# Fitting a nanobody to a putative pre-16S rRNA nuclease, one edit at a time

The target is a putative pre-16S rRNA nuclease from Candidatus Magasanikbacteria; the sequence shown may be one domain of it.

Target sequence: MNILAIDYGSKNIGLAWVQAGLDVVLPFGRISALSGTGKGRGGVEDVARVIKEEGVGLAVVGLPLGLDGKENENTRRVRSFARELRQAAGIPVKLFDERFTSQAADRLGQGGASRDEKAAMAILETYLGQEKRSGSGPDRL

Starting nanobody: QVQLVESGGALVQPGGSLRLSCAASGFTVRRAPVRWYRQAPGKEREWVAGMISVVGLLSYEDSVKGRFTISRDDARNTVYLQMNSLKPEDTAVYYCNVILRGQYWGQGTQVTVSS

Predicted structure:
């Protein structure tokens, strides 16, 4: 199953993914959160199109909580995006707490991805590591 | 074998234009996210632009938006970076990059913007 991770920002959306059978988290791109052809939340249509064209079966959206773990305006924006994306794309959308992604971001270093893509890669690597609890993360080569 | 070969770097005056090429072999640029990076003297390598080849989406670092355009020629298996309105701060070695089962870089091409 192809899994897409999403770092939804106010201006930019970072994308990363893992393809079925490859077990490697890859940067996938960066698109504008301000773009869109409809009246919905910015970027939903573009991300839904990626989901359809790339055969994505699960989307994982990073949830930005405040330092104290409380919700804020950014948290509410992301929850709205995730809801709209589930409706538009017709696949499961999970929210993932971003507070635990810093170690994955450090391991990604400087190469191979934009800053927004690295944020999305960190989300996906941490999500997969927690789901497996095995240390068989895709980057341990 | 995956290979990337950059070309097109040159010395240009501020305000000038260049087109860089990244010729790929061992994979198809249509099916892999190819991106451009640059490294200025004494600085870390930084991302400049990238493309999602299958869906046609493009993205750019804020400092190059509106001046740089990434494009693709599937028949030649080549990705381009059109650079317009060049500034001295664009001076760097430019690299193309792909991540497949490993990370692959070209050797780089030097762009120098100086009066």
């Amino acid at each position: 199953m192809n899994i897409l991770a999403i770092d939804y920002g106010s201006k930019n959306i970072g994308l990363a993914w893992v393809q079925a059978g490859l077990d490697v988290v890859l940067p996938f791109g960066r698109i504008s959160a301000l773009s869109g052809t409809g009246k919905g939340r910015g970027g939903v249509e573009d991300v839904a199109r990626v989901i359809k064209e790339e055969g994505v079966g699960l989307a994982v959206v990073g949830l930005p909580l405040g330092l104290d773990g409380k919700e804020n305006e950014n948290t509410r924006r992301v929850r709205s995006f995730a809801r709209e994306l589930r409706q538009a794309a017709g696949i499961p959308v999970k929210l993932f707490d971003e507070r635990f992604t810093s170690q994955a971001a450090d391991r990604l270093g400087q190469g191979g991805a934009s800053r927004d893509e690295k944020a999305a890669m960190a989300i996906l690597e941490t999500y997969l590591g927690q789901e497996k609890r095995s240390g068989s993360g895709p980057d341990r080569l | 074998q995956v290979q990337l070969v950059e070309s097109g770097g040159a010395l240009v005056q501020p305000g000038g234009s260049l087109r860089l090429s990244c010729a790929a072999s061992g994979f198809t640029v249509r099916r892999a996210p190819v991106r451009w990076y640059r490294q200025a003297p004494g600085k870390e390598r930084e991302w400049v632009a990238g493309m999602i080849s299958v869906v046609g989406l493009l993205s750019y670092e804020d400092s190059v938006k509106g001046r740089f355009t990434i494009s693709r020629d599937d028949a030649r298996n080549t990705v381009y970076l059109q650079m317009n309105s060049l500034k001295p701060e664009d001076t760097a070695v430019y690299y193309c990059n792909v991540i497949l089962r490993g990370q692959y870089w070209g050797q780089g091409t030097q762009v120098t913007v100086s009066s």

Every structure and every binding outcome described here was computed, and none was measured in a laboratory.

## 1. V to Y at position 55

This edit replaced a small hydrophobic residue with a large aromatic one in CDR2, the second of the nanobody's three binding loops (residues are counted straight along the chain). It was predicted to weaken binding, so the starting nanobody remained the working design. Neither version had a dependable predicted placement on the target, so there were no contacts that could explain the drop. What changed for certain was the side chain: tyrosine is much bulkier than valine and carries a polar hydroxyl.

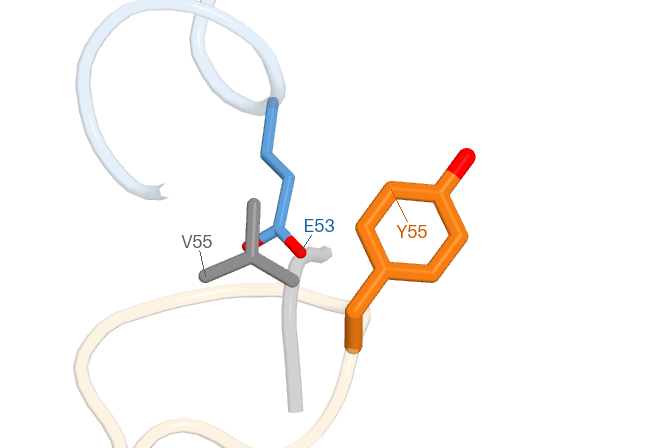
V to Y at binder position 55, with the old side chain in gray, the new one in orange and target residue E53 in blue; the old binder is laid onto the new pose. In every panel, a dashed line is a polar contact in that particular model; the description keeps to bonds found in a majority of the models.

## 2. L to M at position 57

Position 57 is also in CDR2. Methionine is about as large as leucine and still mostly hydrophobic, but it is unbranched and more flexible. By the score this design was inferior to the working design, and L57 was kept. With no reliable pose before or after, the contacts offer no reason. One possibility is that the floppier side chain was harder to hold in place.

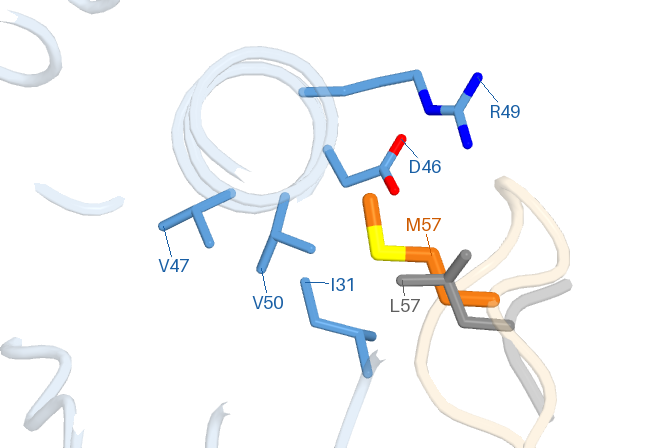
L to M at binder position 57, shown with target residues I31, D46, V47, R49 and V50.

## 3. I to P at position 52

Here a branched hydrophobic residue in CDR2 gave way to proline, whose ring restricts the backbone. Predicted affinity fell, and the working design stayed as it was. The interface was still unresolved in both models, so any explanation is tentative, but proline's rigidity may have disturbed the shape of the loop.

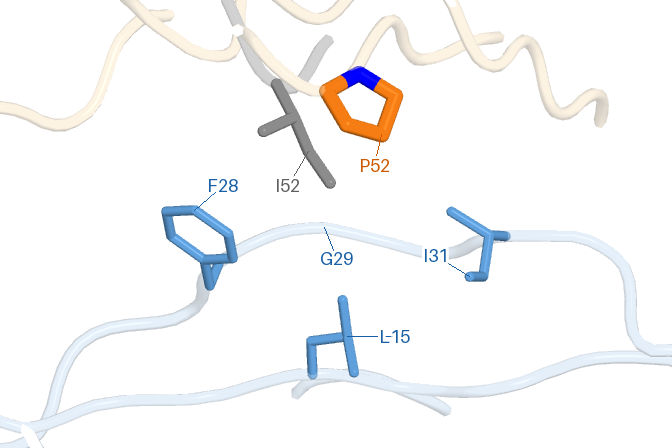
I to P at binder position 52, shown with target residues L15, F28, G29 and I31.

## 4. I to V at position 52

The same position was then given valine, which is one carbon smaller than isoleucine and just as hydrophobic. Predicted binding was essentially unchanged, and I52 was retained. No trustworthy contacts were available for either version. The near-tie does fit the chemistry, since the two side chains are so alike.

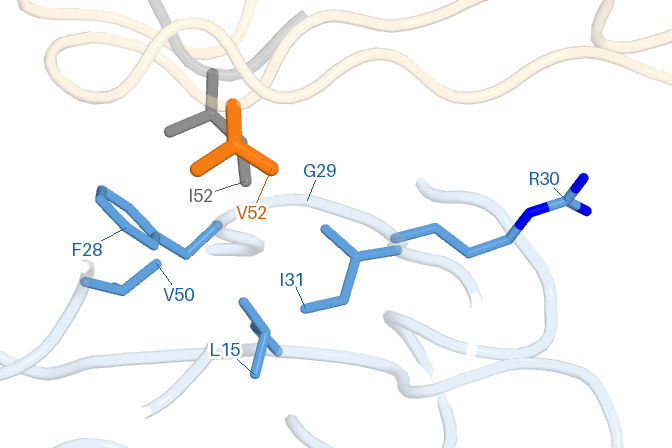
I to V at binder position 52, shown with target residues L15, F28, G29, R30, I31 and V50.

## 5. P to Y at position 33 and L to I at position 57

This design made two edits at once, one in CDR1 and one in CDR2. Together they were predicted to strengthen binding, and the pair became the new working design.

It was also the first design with a well-defined predicted interface. The binder's Y33 lay against the target's F28, on a strand, while I57 nestled against I31 on the neighboring stretch of strand and D46 on a helix. An aromatic ring beside F28 and a branched hydrophobic residue beside I31 are both sensible matches. Because the edits arrived together, the gain cannot be assigned to either one.

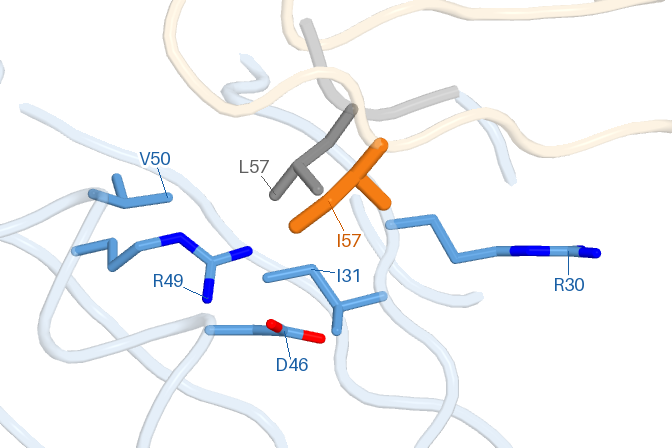
L to I at binder position 57, shown with target residues R30, I31, D46, R49 and V50.

## 6. V to E at position 55

Position 55 came up again, this time with a negatively charged side chain. The design was predicted to bind much more weakly, and V55 stayed.

In the working design, V55 sat against a helical patch of the target made of R49, V50 and E53. With glutamate there, the model no longer settled on a dependable placement. A likely reason is that a negative charge fits poorly beside V50 and the like-charged E53, and the nearby R49 evidently did not make up for it.

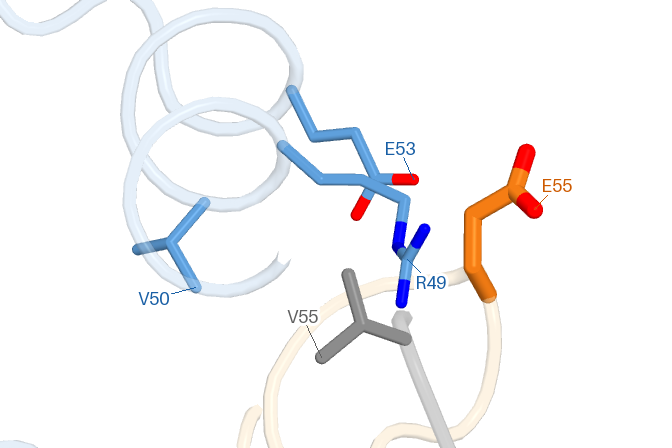
V to E at binder position 55, shown with target residues R49, V50 and E53.

## 7. Y to W at position 33

This edit exchanged one aromatic residue in CDR1 for a larger one. Predicted affinity fell sharply, so the working design kept Y33.

Y33 had been in contact with the target's F28. Tryptophan could in principle offer F28 an even larger aromatic surface, yet the confident pose disappeared. The extra bulk may simply have been too much for the space available.

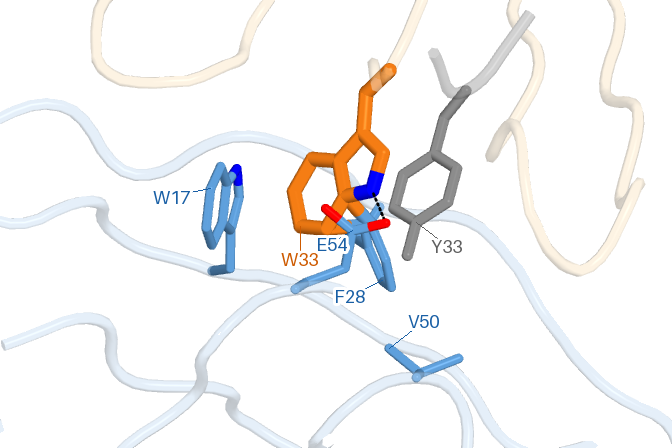
Y to W at binder position 33, shown with target residues W17, F28, V50 and E54.

## 8. I to D at position 99

Position 99 is in CDR3, the third binding loop. Swapping its isoleucine for aspartate made the design far inferior by the score, and I99 was kept.

The isoleucine had been buried against two nonpolar target residues, L26 and P27. After the edit, no reliable contacts remained. Aspartate carries a negative charge, and L26 and P27 have nothing in their side chains to pair with it, which probably accounts for much of the loss.

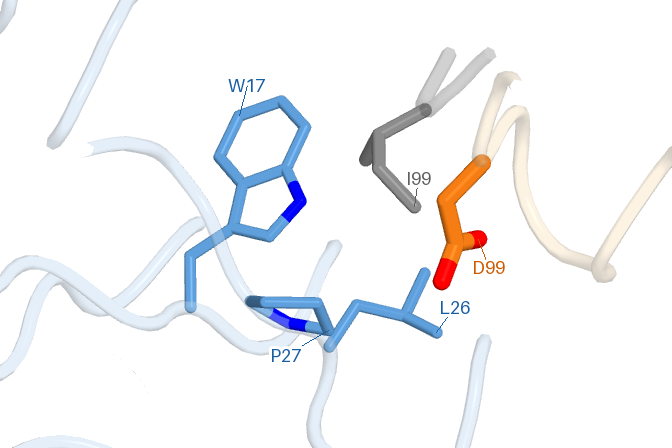
I to D at binder position 99, shown with target residues W17, L26 and P27; the variant is laid onto the earlier design's pose.

## 9. L to D at position 100 and Q to R at position 103

Both edits fell in CDR3, and each introduced a charge. The combination was predicted to bind far more weakly, and neither edit was carried forward.

Before the change, the backbone of L100 made a hydrogen bond to the target's Q19, and Q103 made only slight contact with L26 and G112. Afterward, neither position had a dependable contact. The earlier contacts do not fully explain so large a drop, because L100 was engaged through its backbone rather than the side chain that was replaced. Nor can the two edits be told apart.

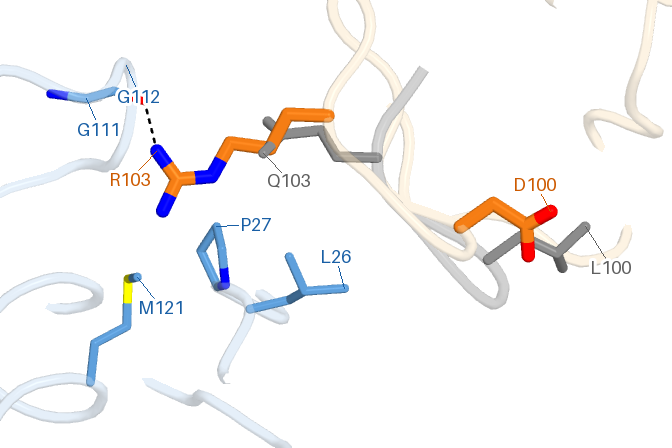
L to D at binder position 100 and Q to R at position 103, shown with target residues L26, P27, G111, G112 and M121.

## 10. V to R at position 54

This edit put a long, positively charged side chain in CDR2, next to V55. It was predicted to bind more tightly, and R54 joined the working design.

V54 had only rested against the target's E53. R54 formed salt bridges with both E53 and E54, as well as a hydrogen bond to the backbone of E53. Opposite charges offer a straightforward explanation: this end of the helix is acidic, and arginine answers it. Contacts shifted elsewhere too, with the binder's Y33 now touching P27 and E117, and its D62 forming a salt bridge with K11.

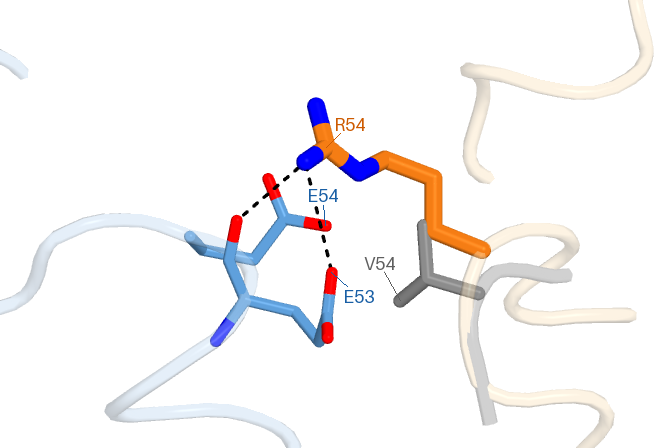
V to R at binder position 54, shown with target residues E53 and E54.

## 11. Y to D at position 33 and R to K at position 35

Two CDR1 residues changed together here. Predicted affinity dropped by a wide margin, and the working design kept both Y33 and R35.

Y33 had been packed among P27, F28, G29 and E117, with a hydrogen bond to E117. R35 had made a salt bridge with that same glutamate and a hydrogen bond to the backbone of G112. All of this was lost from the prediction. Aspartate would bring a negative charge close to the negative E117, a plausible source of trouble. Lysine keeps arginine's positive charge, but the paired design cannot show how well it would have served alone.

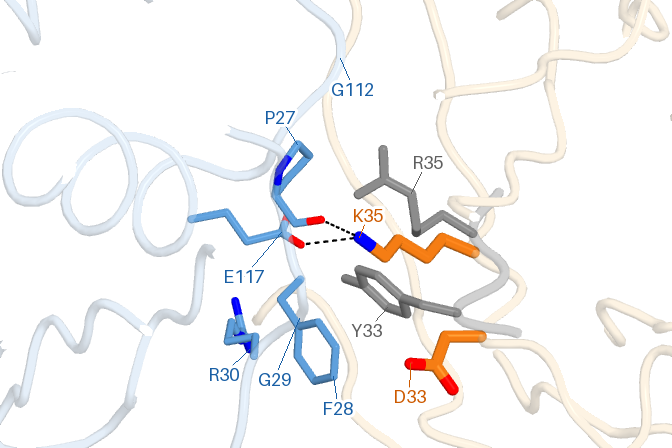
Y to D at binder position 33 and R to K at position 35, shown with target residues P27, F28, G29, R30, G112 and E117.

## 12. R to I at position 54 and V to G at position 55

This design altered two neighboring CDR2 residues, removing a charge from one and the whole side chain from the other. It was predicted to bind much more weakly, and both edits were dropped.

R54 had been bonded to E53 and E54, and V55 had been packed against R49, V50 and E53. Neither set of contacts survived in a reliable form. Isoleucine cannot form salt bridges and glycine has no side chain to pack, so both edits may have contributed. Their shares remain unknown.

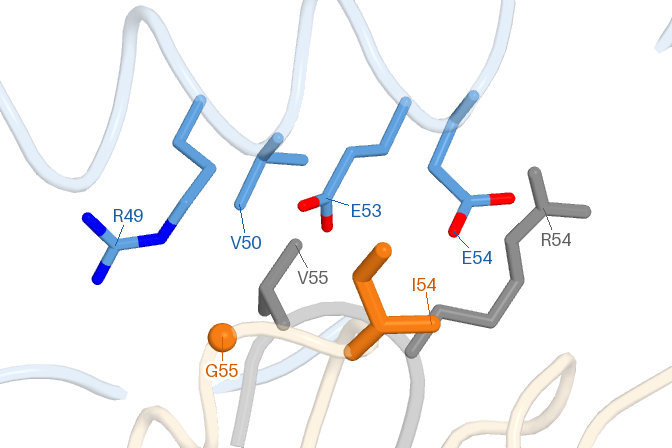
R to I at binder position 54 and V to G at position 55, shown with target residues R49, V50, E53 and E54.

## 13. I to F at position 99

Position 99 in CDR3 was next given a larger, aromatic hydrophobic residue. By the score the design was far inferior, and I99 held its place.

The isoleucine was still packed against L26 and P27, and with phenylalanine the defined pose was lost. Phenylalanine is nonpolar, so polarity cannot be the problem here. Its greater size is the likelier one.

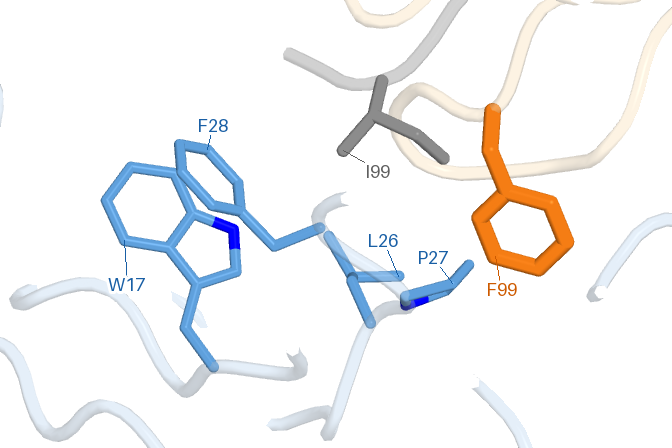
I to F at binder position 99, shown with target residues W17, L26, P27 and F28.

## 14. Y to N at position 33

This edit replaced the CDR1 tyrosine with a smaller, uncharged polar residue. Binding was predicted to strengthen, and N33 entered the working design.

The trade was not one-sided. Y33's packing against P27, F28, G29 and E117 went, as did its hydrogen bond to E117. In return, the side chain of N33 made a hydrogen bond to the backbone of F28, and the binder's I52 now packed against F28 as well. Two other contacts dropped out: R35's hydrogen bond to the backbone of G112 and D62's salt bridge with R30. Asparagine's smaller size may have opened the way for I52, though a simple tally of contacts would not have foretold the gain.

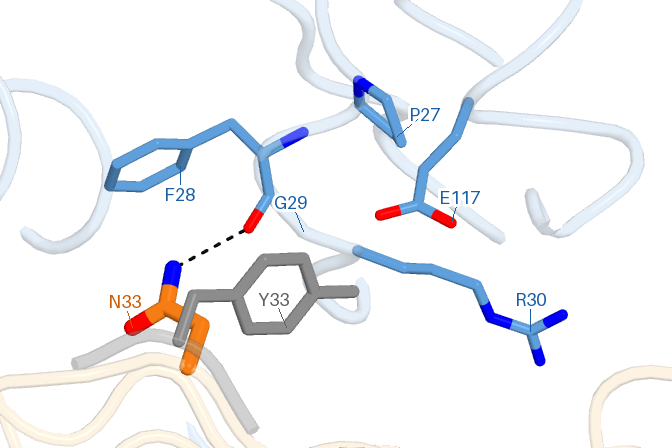
Y to N at binder position 33, shown with target residues P27, F28, G29, R30 and E117.

## 15. R to I at position 31 and L to P at position 100

One edit was in CDR1 and the other in CDR3. The pair was predicted to weaken binding severely, and the working design was left unchanged.

Position 31 had no lasting contact with the target before or after. At position 100, the backbone hydrogen bond to Q19 vanished, leaving P100 with just a glancing touch on W17. Proline's constrained backbone could well be incompatible with that bond, but since both edits were made together, R31I cannot be cleared of blame.

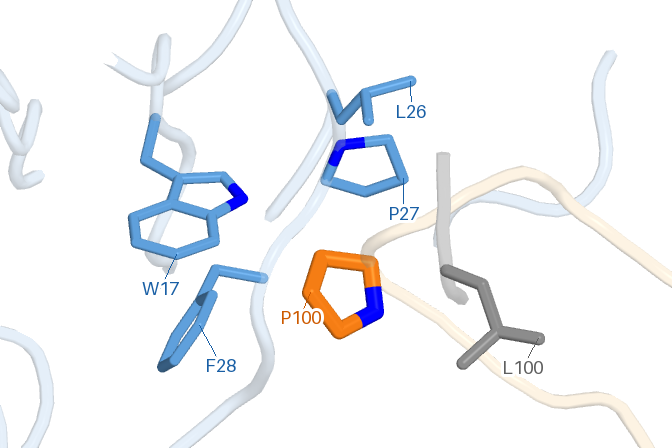
L to P at binder position 100, shown with target residues W17, L26, P27 and F28; the old binder is laid onto the new pose.

## 16. I to V at position 99

Valine took isoleucine's place in CDR3, trimming the side chain by one carbon while keeping it branched and hydrophobic. The design was superior by the score, and V99 was adopted.

V99 touched the same two target residues as I99 had, L26 and P27, so the list of contacts does not explain the improvement. A slightly smaller side chain may fit this spot more comfortably.

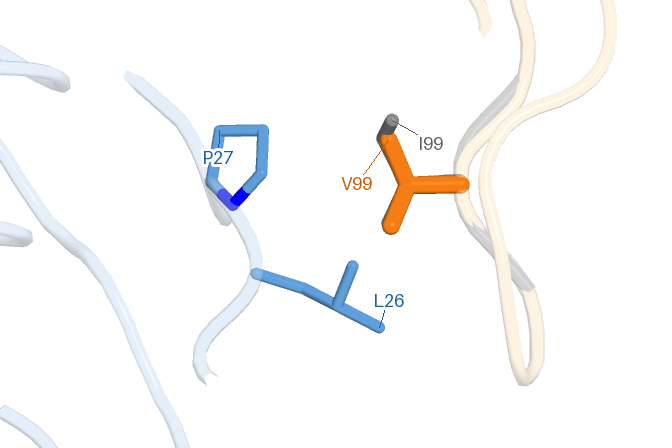
I to V at binder position 99, shown with target residues L26 and P27.

## The best design

The best design overall was the one carrying V99. It differs from the starting nanobody at four positions: N33, R54, I57 and V99. Its predicted binding is far stronger than the start's, and its predicted interface is well defined.

Final nanobody: QVQLVESGGALVQPGGSLRLSCAASGFTVRRANVRWYRQAPGKEREWVAGMISRVGILSYEDSVKGRFTISRDDARNTVYLQMNSLKPEDTAVYYCNVVLRGQYWGQGTQVTVSS

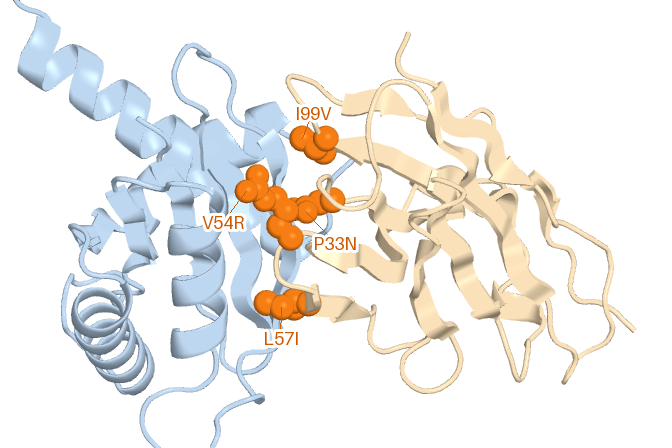
The whole final complex, with the target in pale blue, the binder in pale orange and the side chains that differ from the start as orange spheres.

## What this target wants from a binder

The predictions favor a binder that sets small, branched hydrophobic residues against the target's strand and places charges only where an opposite charge waits.

The strand from L26 to I31 forms the nonpolar center. Facing L26 and P27, position 99 favors valine, then isoleucine; phenylalanine and aspartate both did far worse. Position 52 suits isoleucine, which reaches F28, G29, I31 and V50 in the final model. Valine scored about the same there and proline worse, although both were tried before the pose was defined. Isoleucine at position 57 rests on I31 and D46, but it arrived together with Y33, so its own contribution is unproven.

The helix carrying R49, V50, E53 and E54 asks for two different things side by side. Position 55 favors valine: tyrosine and glutamate both fell short, as did glycine when paired with another edit. Position 54 favors arginine, which pairs with the acidic residues.

Position 33 favors a modest, uncharged polar side chain that can bond to the backbone of F28. Tyrosine was workable, tryptophan was not, and aspartate failed in a paired design. Nearby, R35 pairs with E117 in the final model and is best kept, though lysine was never tested there alone.

In CDR3, L100 is worth leaving alone for its backbone bond to Q19. Both designs that changed it did far worse, but each also carried a second edit.

The things to avoid, then, are negative charge near E53, E117 or the L26 and P27 patch, and extra bulk at positions 33 and 99.